The starting design is a 92-residue helical minibinder, modelled with its first two helices lying against a SWIRM domain-containing protein from Coemansia.

Target sequence: MKPSVSTCNVRWAKAPPMDISRYPLAQTLSPAEQECCSNLRLLPEQYIEVKHTLIHAGRTYPRGSFKKRDAQKLCHIDVNKTSKVFEWFVKLNWVPNTLCRNLNKIV

Starting binder: QDDLIANFLSYAKEKPLSRKELVENFRAFGRIYRRRNKFLSRFFREIAKKIEKNPKNYRKEFRRELRRLAREAKKSKEVSEEEKEAILKVAQ

Structure prediction before any mutation:
């Protein structure tokens, strides 16, 4: 089973989606990532900073130790938007799942 | 691999971006890489300046700067092997 970036389920109830298509770096993002930026009202540059930060931290932290609160401390956008990107990245397997469900128990 | 650089460079080759669009995108790369990779950040900002100064032949300038980036990145210790590969692939 492959992670899919063809769909984005990230929602932001506080405001309607923003048109991000004309901002720099928008076209470097997949359609799903552009939708994420639009829904969370993030500029592509802001999203990319969050993406690089979360993926790097997910690879650097000990397995299972990189948590949503850590992500919020590292990123410089709204903490609730960070949480939504973090959760989405966990679903995509771009950030390790913090629950550690039996992954390393299978000795 | 650094998907961001490869994705932009592939997009820029496929679509005939305007001079303004190229400058804005390379300046954004300069900002993104400022704390992550000083060599790349400086290089992207320099590309933006050269494209901005060449309104008539900016597409030729862009391709020339891609080739220069590939050559200089290959020599640099500050560019990861994944980044080198992505840059070289697109600069062809």
């Amino acid at each position: 089973m492959k992670p899919s970036v063809s769909t984005c389920n990230v929602r932001w109830a506080k405001a309607p989606p923003m048109d991000i298509s004309r901002y720099p770096l928008a076209q470097t993002l997949s359609p799903a990532e552009q939708e994420c930026c639009s829904n969370l009202r993030l500029l592509p540059e802001q999203y990319i900073e969050v993406k690089h930060t979360l993926i790097h931290a997910g690879r650097t932290y000990p397995r299972g130790s990189f948590k949503k609160r850590d992500a919020q401390k590292l990123c410089h956008i709204d903490v609730n938007k960070t949480s939504k990107v973090f959760e989405w990245f966990v679903k995509l397997n771009w950030v390790p799942n913090t629950l550690c469900r039996n992954l390393n128990k299978i000795v | 691999q650094d998907d961001l650089i490869a994705n932009f460079l592939s997009y820029a080759k496929e679509k005939p971006l305007s001079r303004k669009e190229l400058v804005e995108n390379f300046r954004a790369f300069g900002r993104i890489y400022r704390r992550r990779n000083k060599f790349l950040s400086r290089f992207f900002r320099e590309i933006a300046k050269k494209i901005e100064k060449n309104p008539k032949n900016y597409r030729k300038e862009f391709r020339r700067e891609l080739r220069r980036l590939a050559r200089e990145a290959k020599k640099s210790k500050e560019v990861s092997e994944e980044e080198k590969e992505a840059i070289l692939k697109v600069a062809q």

In helix 1, binder Leu4 rests on target Ile48, Asn7 and Phe8 on target Thr28, and Tyr11 on target Gln27. In helix 2, Asn25, Ala28 and Phe29 gather around Leu25 in a target loop, Ile32 meets target Glu45 and Ile48, and Arg31 and Arg36 form salt bridges with target Glu45 and Glu49, respectively. All structures and effects on binding here are computed, not measured. Each mutant carries swaps in the binder and is compared with the reference, the best design so far.

The first mutant combines Phe29Glu, Ile32Phe, Tyr33Glu and Arg36Lys. The original side chains cover target Leu25, Glu45, Ile48, Glu49 and His52. Following these swaps, the target is predicted to be bound far worse than by the reference. No reliable pose emerges, though a charge beside nonpolar target Leu25 is one plausible cost.

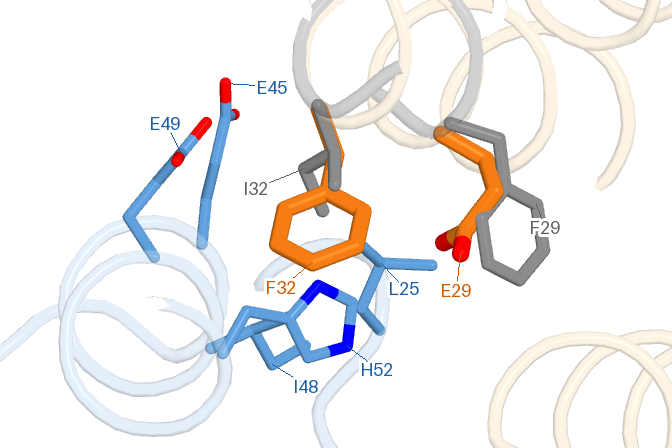
Ile32Phe and Phe29Glu are overlaid on the reference pose, with old side chains gray, new ones orange and target residues, including Leu25 and Ile48, blue. Here and below, any dashes link polar atoms that lie close in one sampled model; the text follows the consensus of the predictions, so the two can differ.

The next mutant carries Asn7Lys, Glu24Thr, Ile32Met and Arg36Tyr. Asn7 hydrogen-bonds to the backbone of target Thr28, Glu24 grazes target Pro24, and the other two span target Glu45 to His52. Together the swaps likely disfavor complex formation strongly. The binder's placement is uncertain, and losing the hydrogen bond may contribute.

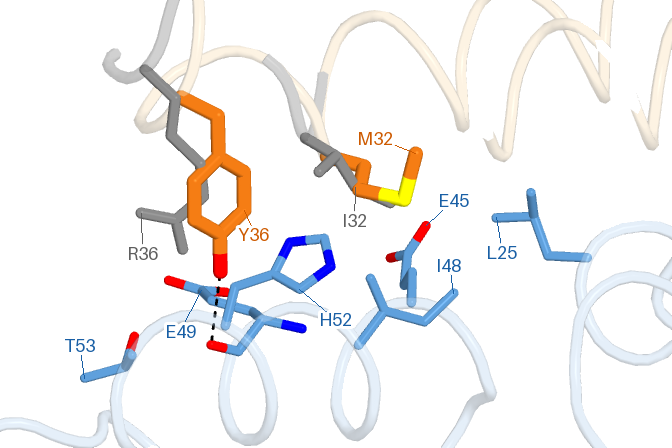
Ile32Met and Arg36Tyr appear with target Ile48, Glu49 and His52.

Phe8Ile and Tyr11Ala replace the rings lying on target Thr28 and Gln27. The pair is computed to be highly unfavorable for binding. No clear docking is found, perhaps because helix 1 now offers too little surface.

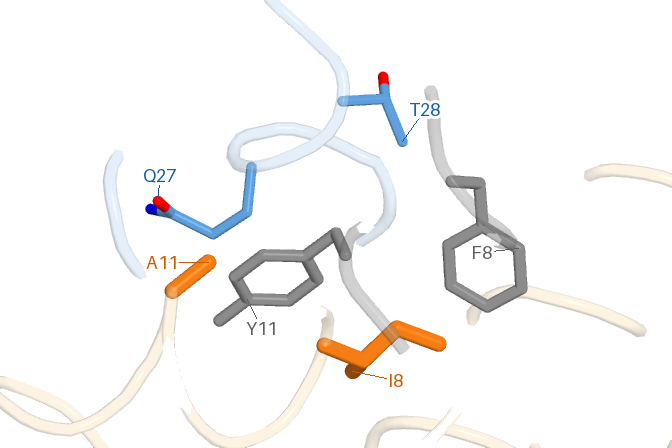
Tyr11Ala and Phe8Ile are overlaid on the reference pose beside target Gln27 and Thr28.

Asn25Met and Ala28Ile alter two neighbors of target Leu25, whose backbone hydrogen-bonds to Asn25. They leave the design a much weaker binder in the prediction, without a settled pose. Methionine cannot reproduce the amide's hydrogen bonding, and isoleucine may crowd the loop.

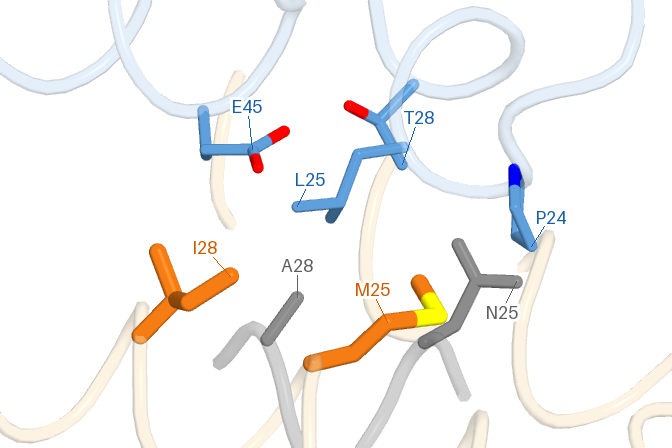
Asn25Met and Ala28Ile appear with target Pro24 and Leu25.

Asp2Tyr and Glu24Tyr put rings in place of acids that only brush target His52 and Pro24. The takeaway is that predicted binding deteriorates sharply. No dependable pose remains, and such faint original contacts do not explain the loss.

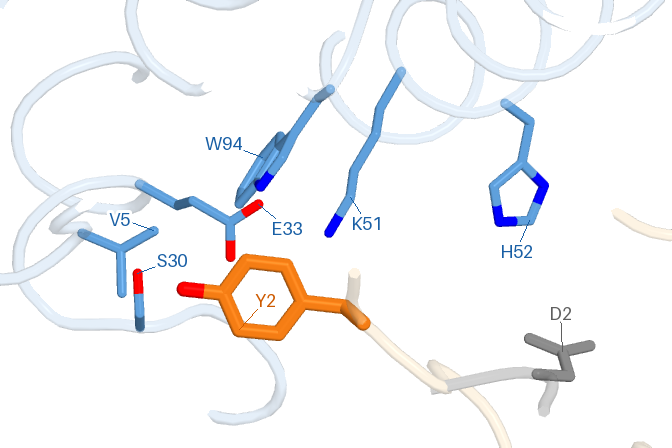
Asp2Tyr is overlaid on the reference pose near target Lys51, His52 and Trp94.

Consider Asn25Glu, Ala28Val, Phe29Trp and Arg36Gly, which change three residues around target Leu25 and the partner of target Glu49. This set is expected to hurt binding badly. The new contacts are unresolved, but larger side chains may not fit around the leucine, and glycine tends to loosen a helix.

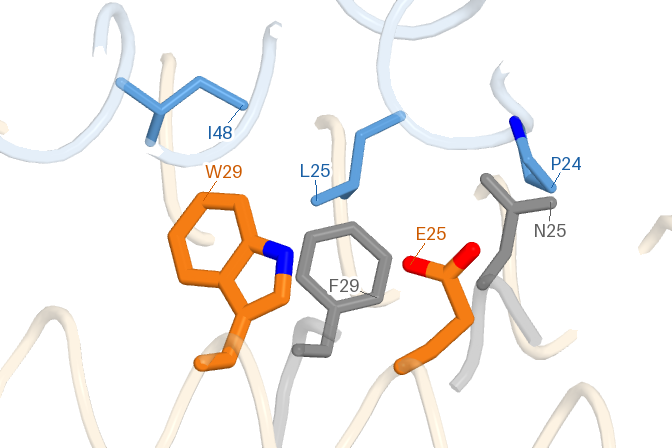
Asn25Glu and Phe29Trp appear with target Pro24, Leu25 and Ile48.

Phe8Met, Tyr11Phe, Ala28Pro and Ile32Val affect both helices, where they touch target Thr28, Gln27, Leu25, Glu45 and Ile48. After these swaps, the modelled hold on the target is far poorer than the reference's, with no trustworthy pose. Proline, which lacks the backbone hydrogen a helix needs, is a suspect, although its effect is not isolated.

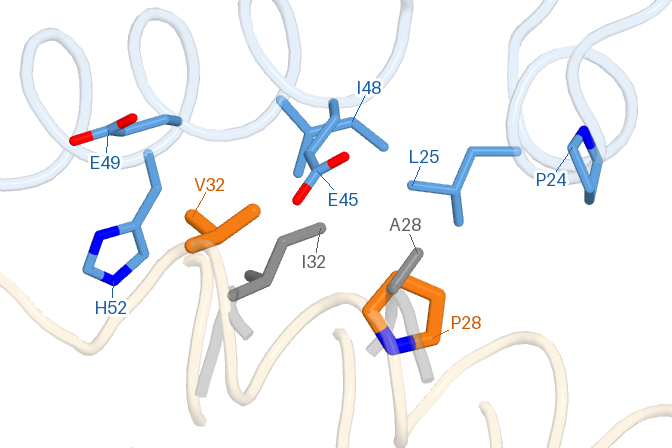
Ile32Val and Ala28Pro appear with target Leu25, Glu45 and Ile48.

Asn7Gln lengthens the side chain bonded to target Thr28, while Arg31Glu reverses the charge paired with target Glu45. The two likely work heavily against complex formation. The geometry is uncertain, but repulsion between facing glutamates is a reasonable explanation.

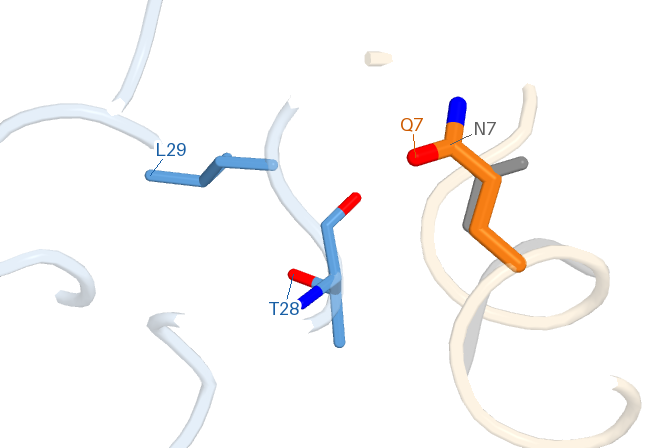
Asn7Gln is overlaid on the reference pose beside target Thr28 and Leu29.

Tyr11Arg and Glu24Trp replace the ring on target Gln27 and the acid skimming target Pro24. The combination is predicted to be very unfavorable for binding. The binder finds no definite seat, possibly because flexible arginine is a poor substitute for a flat ring.

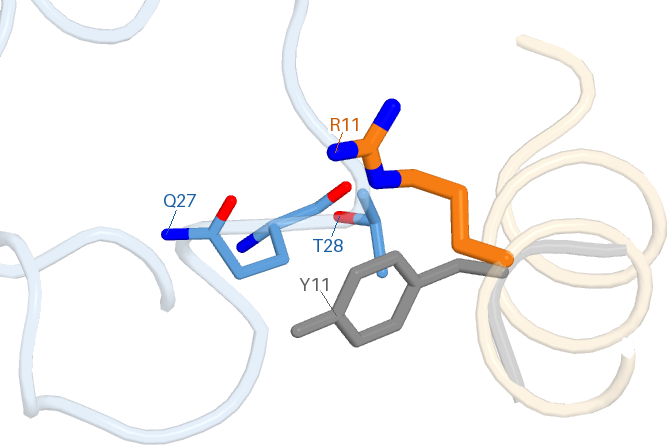
Tyr11Arg is overlaid on the reference pose beside target Gln27 and Thr28.

Leu4Trp, Tyr11Leu, Ile32Lys and Arg36Trp come next. Leu4 and Ile32 share target Ile48, Tyr11 meets target Gln27, and Arg36 reaches target Glu49 and His52. The result is a far weaker predicted binder that cannot be placed reliably. Added bulk and charge around target Ile48 may spoil a nonpolar fit.

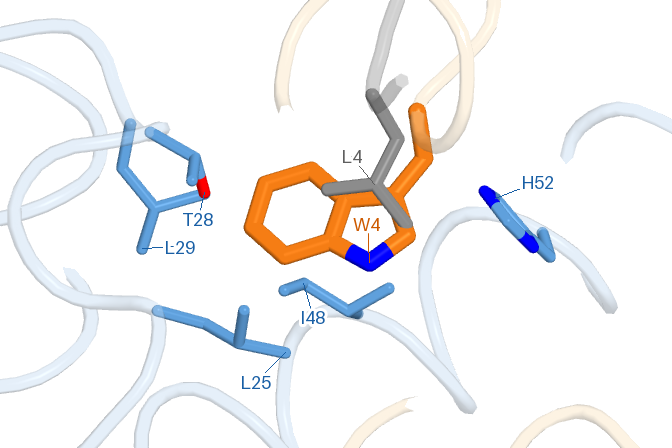
Leu4Trp is overlaid on the reference pose near target Ile48 and His52.

Ala28Glu and Arg31Lys change the methyl group against target Leu25 and the arginine bridging to target Glu45. The upshot is a steep decline in computed binding, with no firm pose. Lysine keeps the positive charge, so suspicion falls more on the acid beside the leucine, though either swap could matter.

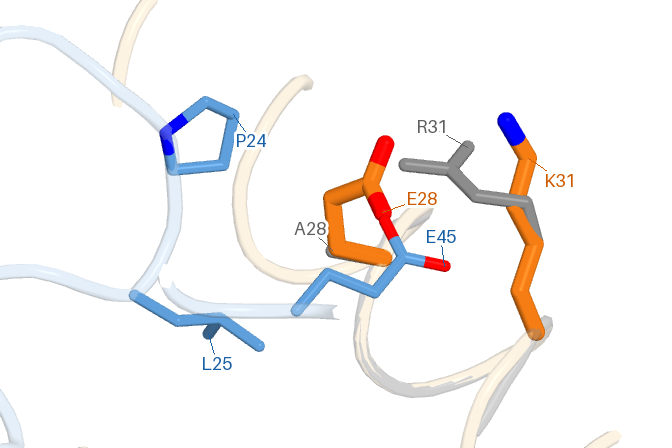
Ala28Glu and Arg31Lys are overlaid on the reference pose by target Leu25 and Glu45.

Now take Glu24Phe, Ala28Glu, Phe29Tyr and Ile32Val, along the face that meets target Pro24, Leu25, Glu45 and Ile48. They are predicted to harm binding greatly. No convincing complex results, and extra polarity around target Leu25 is again a possible cause.

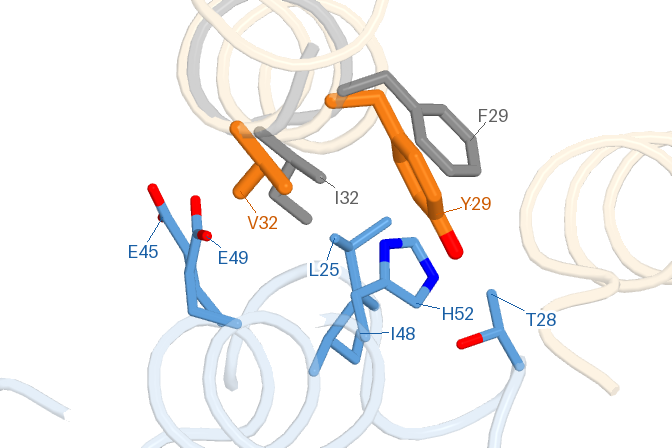
Ile32Val and Phe29Tyr are overlaid on the reference pose by target Leu25, Glu45 and Ile48.

Glu14Lys alters a residue with no lasting target contact, and Asn25Tyr one that nestles against target Pro24 and Leu25. With these swaps, the target is expected to be bound much less well than by the reference. The pose is undetermined, but this mutant, like the others at binder position 25, gives up the amide that bonds to the target's backbone.

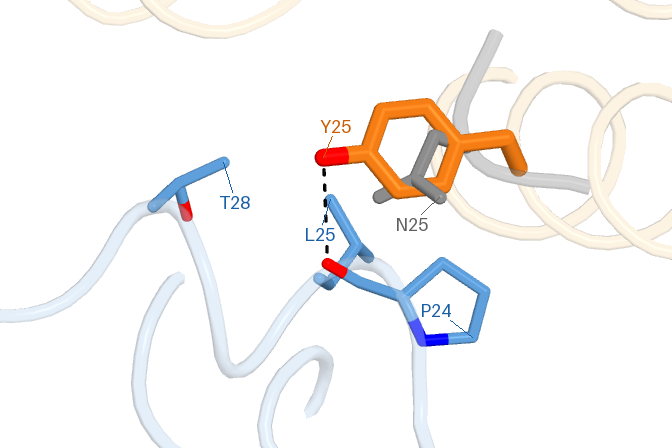
Asn25Tyr appears with target Pro24, Leu25 and Thr28.

Glu24Trp and Tyr33His replace residues in glancing contact with target Pro24 and His52. They likely disfavor complex formation by a wide margin. No secure pose is found, and the old contacts offer little explanation.

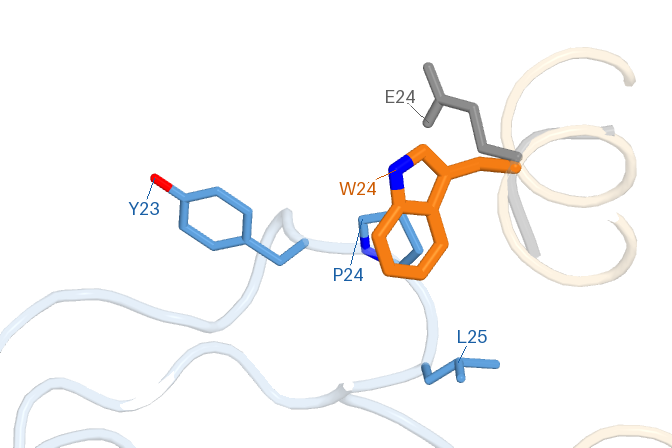
Glu24Trp is overlaid on the reference pose beside target Tyr23, Pro24 and Leu25.

Ile32Val and Val90Ala each trim a side chain. Ile32 lies on target Glu45 and Ile48, while Val90, in helix 5, makes no persistent target contact. The pair is computed to be favorable for binding, and this mutant becomes the reference. Val32 keeps both partners and adds target Leu25, suggesting that a smaller branched side chain lets helix 2 settle more snugly, though Val90Ala may contribute. The earlier losses involving Val32 probably arise from the accompanying swaps.

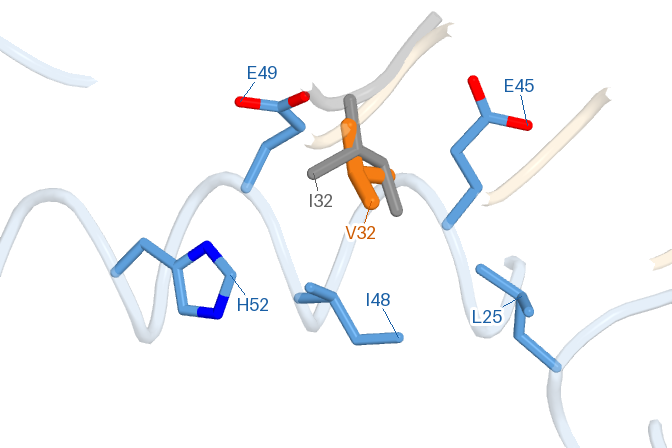
Ile32Val appears with target Leu25, Glu45 and Ile48.

Asp3Pro and Arg36Phe are made on this background. Asp3 has no regular target partner, and Arg36 now rests on target His52 without its original salt bridge. The swaps leave a stronger predicted binder, and both pass into the reference. Phe36 lies against target Glu49 and His52. Elsewhere, Phe8 shifts from target Thr28 to Leu25, Tyr11 gains target Thr28, and Arg35 meets target Glu49, while Asn7 and Arg31 lose their packing against target Thr28 and Glu45. A ring may suit the histidine and the glutamate's carbon chain, and proline is often tolerated at the start of a helix, but the two effects cannot be separated.

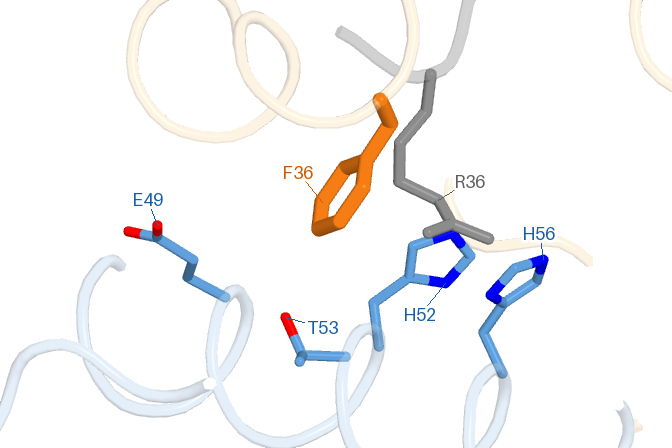
Arg36Phe appears with target Glu49, His52, Thr53 and His56.

Arg45Lys, Asn57Gly, Glu65Gln and Ser76Glu fall in binder helices 3 and 4 and in loops, at sites without sustained target contact. The takeaway here is that predicted binding improves, so all four join the reference. The new residues make no steady contacts either, and Val32 and Arg35 cease to pack against target Glu49. The contacts do not explain the gain, which might come through the binder's own fold.

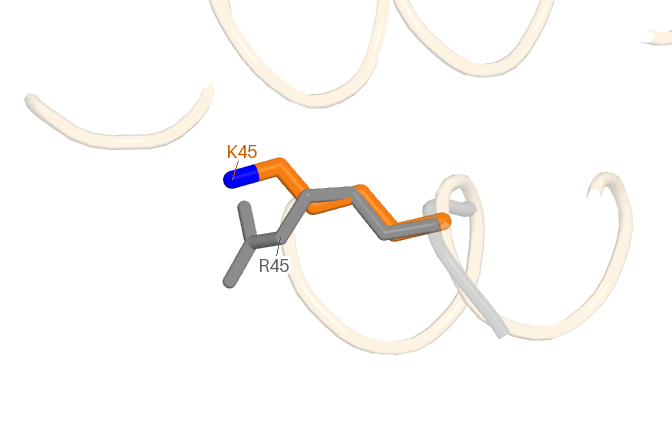
Arg45Lys is shown with no target residue near enough to draw.

Turn to Asp2Glu and Tyr11Ile. Asp2 just reaches target His52, and Tyr11 covers target Gln27 and Thr28. The pair is predicted to hurt binding severely, and the reference stands. Glu2 has no stable contact, and Ile11 retains only target Gln27. Phe8 returns from target Leu25 to Thr28, against which Asn7 also packs again. The tyrosine may help hold helix 1 in position, consistent with the losses in every mutant that replaces it, although none changes it alone.

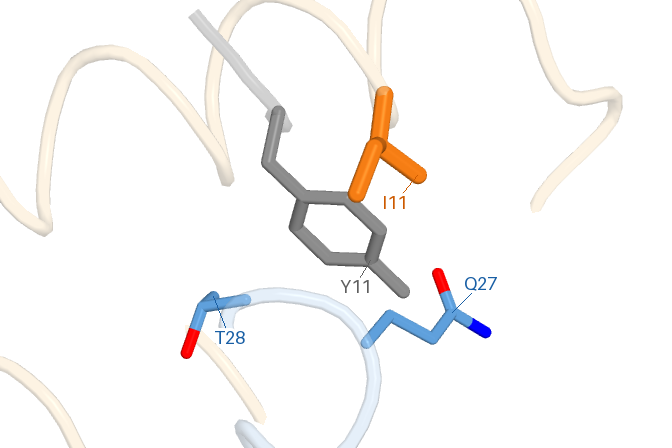
Tyr11Ile appears with target Gln27 and Thr28.

The best design therefore carries Asp3Pro, Ile32Val, Arg36Phe, Arg45Lys, Asn57Gly, Glu65Gln, Ser76Glu and Val90Ala. It is predicted to bind far better than the starting design, with a confidently modelled interface.

Final binder: QDPLIANFLSYAKEKPLSRKELVENFRAFGRVYRRFNKFLSRFFKEIAKKIEKNPKGYRKEFRRQLRRLAREAKKEKEVSEEEKEAILKAAQ

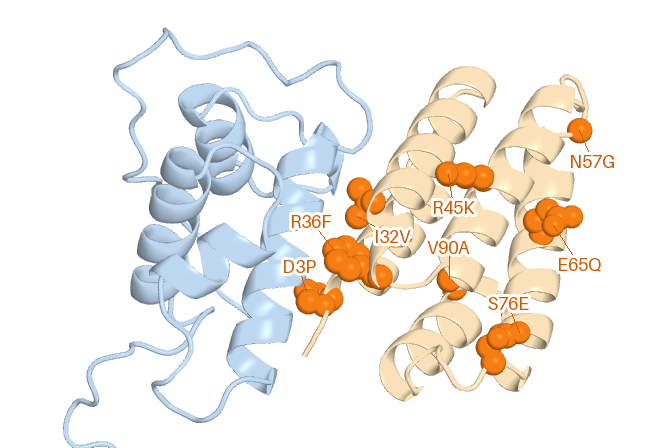
The whole final complex shows the target in pale blue and the binder in pale orange, with side chains that differ from the start as orange spheres.

For this target, the predictions favor a closely fitted nonpolar center. Binder Phe8, Ala28 and Phe29 enclose target Leu25 with two rings and a small side chain, while Leu4 and the compact Val32 cover target Ile48. Aromatic residues flank this center, with Tyr11 on target Gln27 and Thr28 and Phe36 on target Glu49 and His52. The short amides of Asn7 and Asn25 hydrogen-bond to the target's backbone at Thr28 and Leu25. Positive charges meet the target's acids: Arg31 pairs with target Glu45, and Arg35 pairs with target Glu49 while also hydrogen-bonding to target His76.

The predictions argue against charge or added bulk around target Leu25 and Ile48, an acid facing target Glu45, proline or glycine within binder helix 2, rings at binder position 24, and replacement of Tyr11. Because every mutant combines swaps, these cautions are inferences from groups of changes. The favored approach preserves the contacts around the target's loop and refines the fit of helix 2 with valine at position 32 and phenylalanine at position 36, while allowing that swaps away from the interface can also improve predicted binding.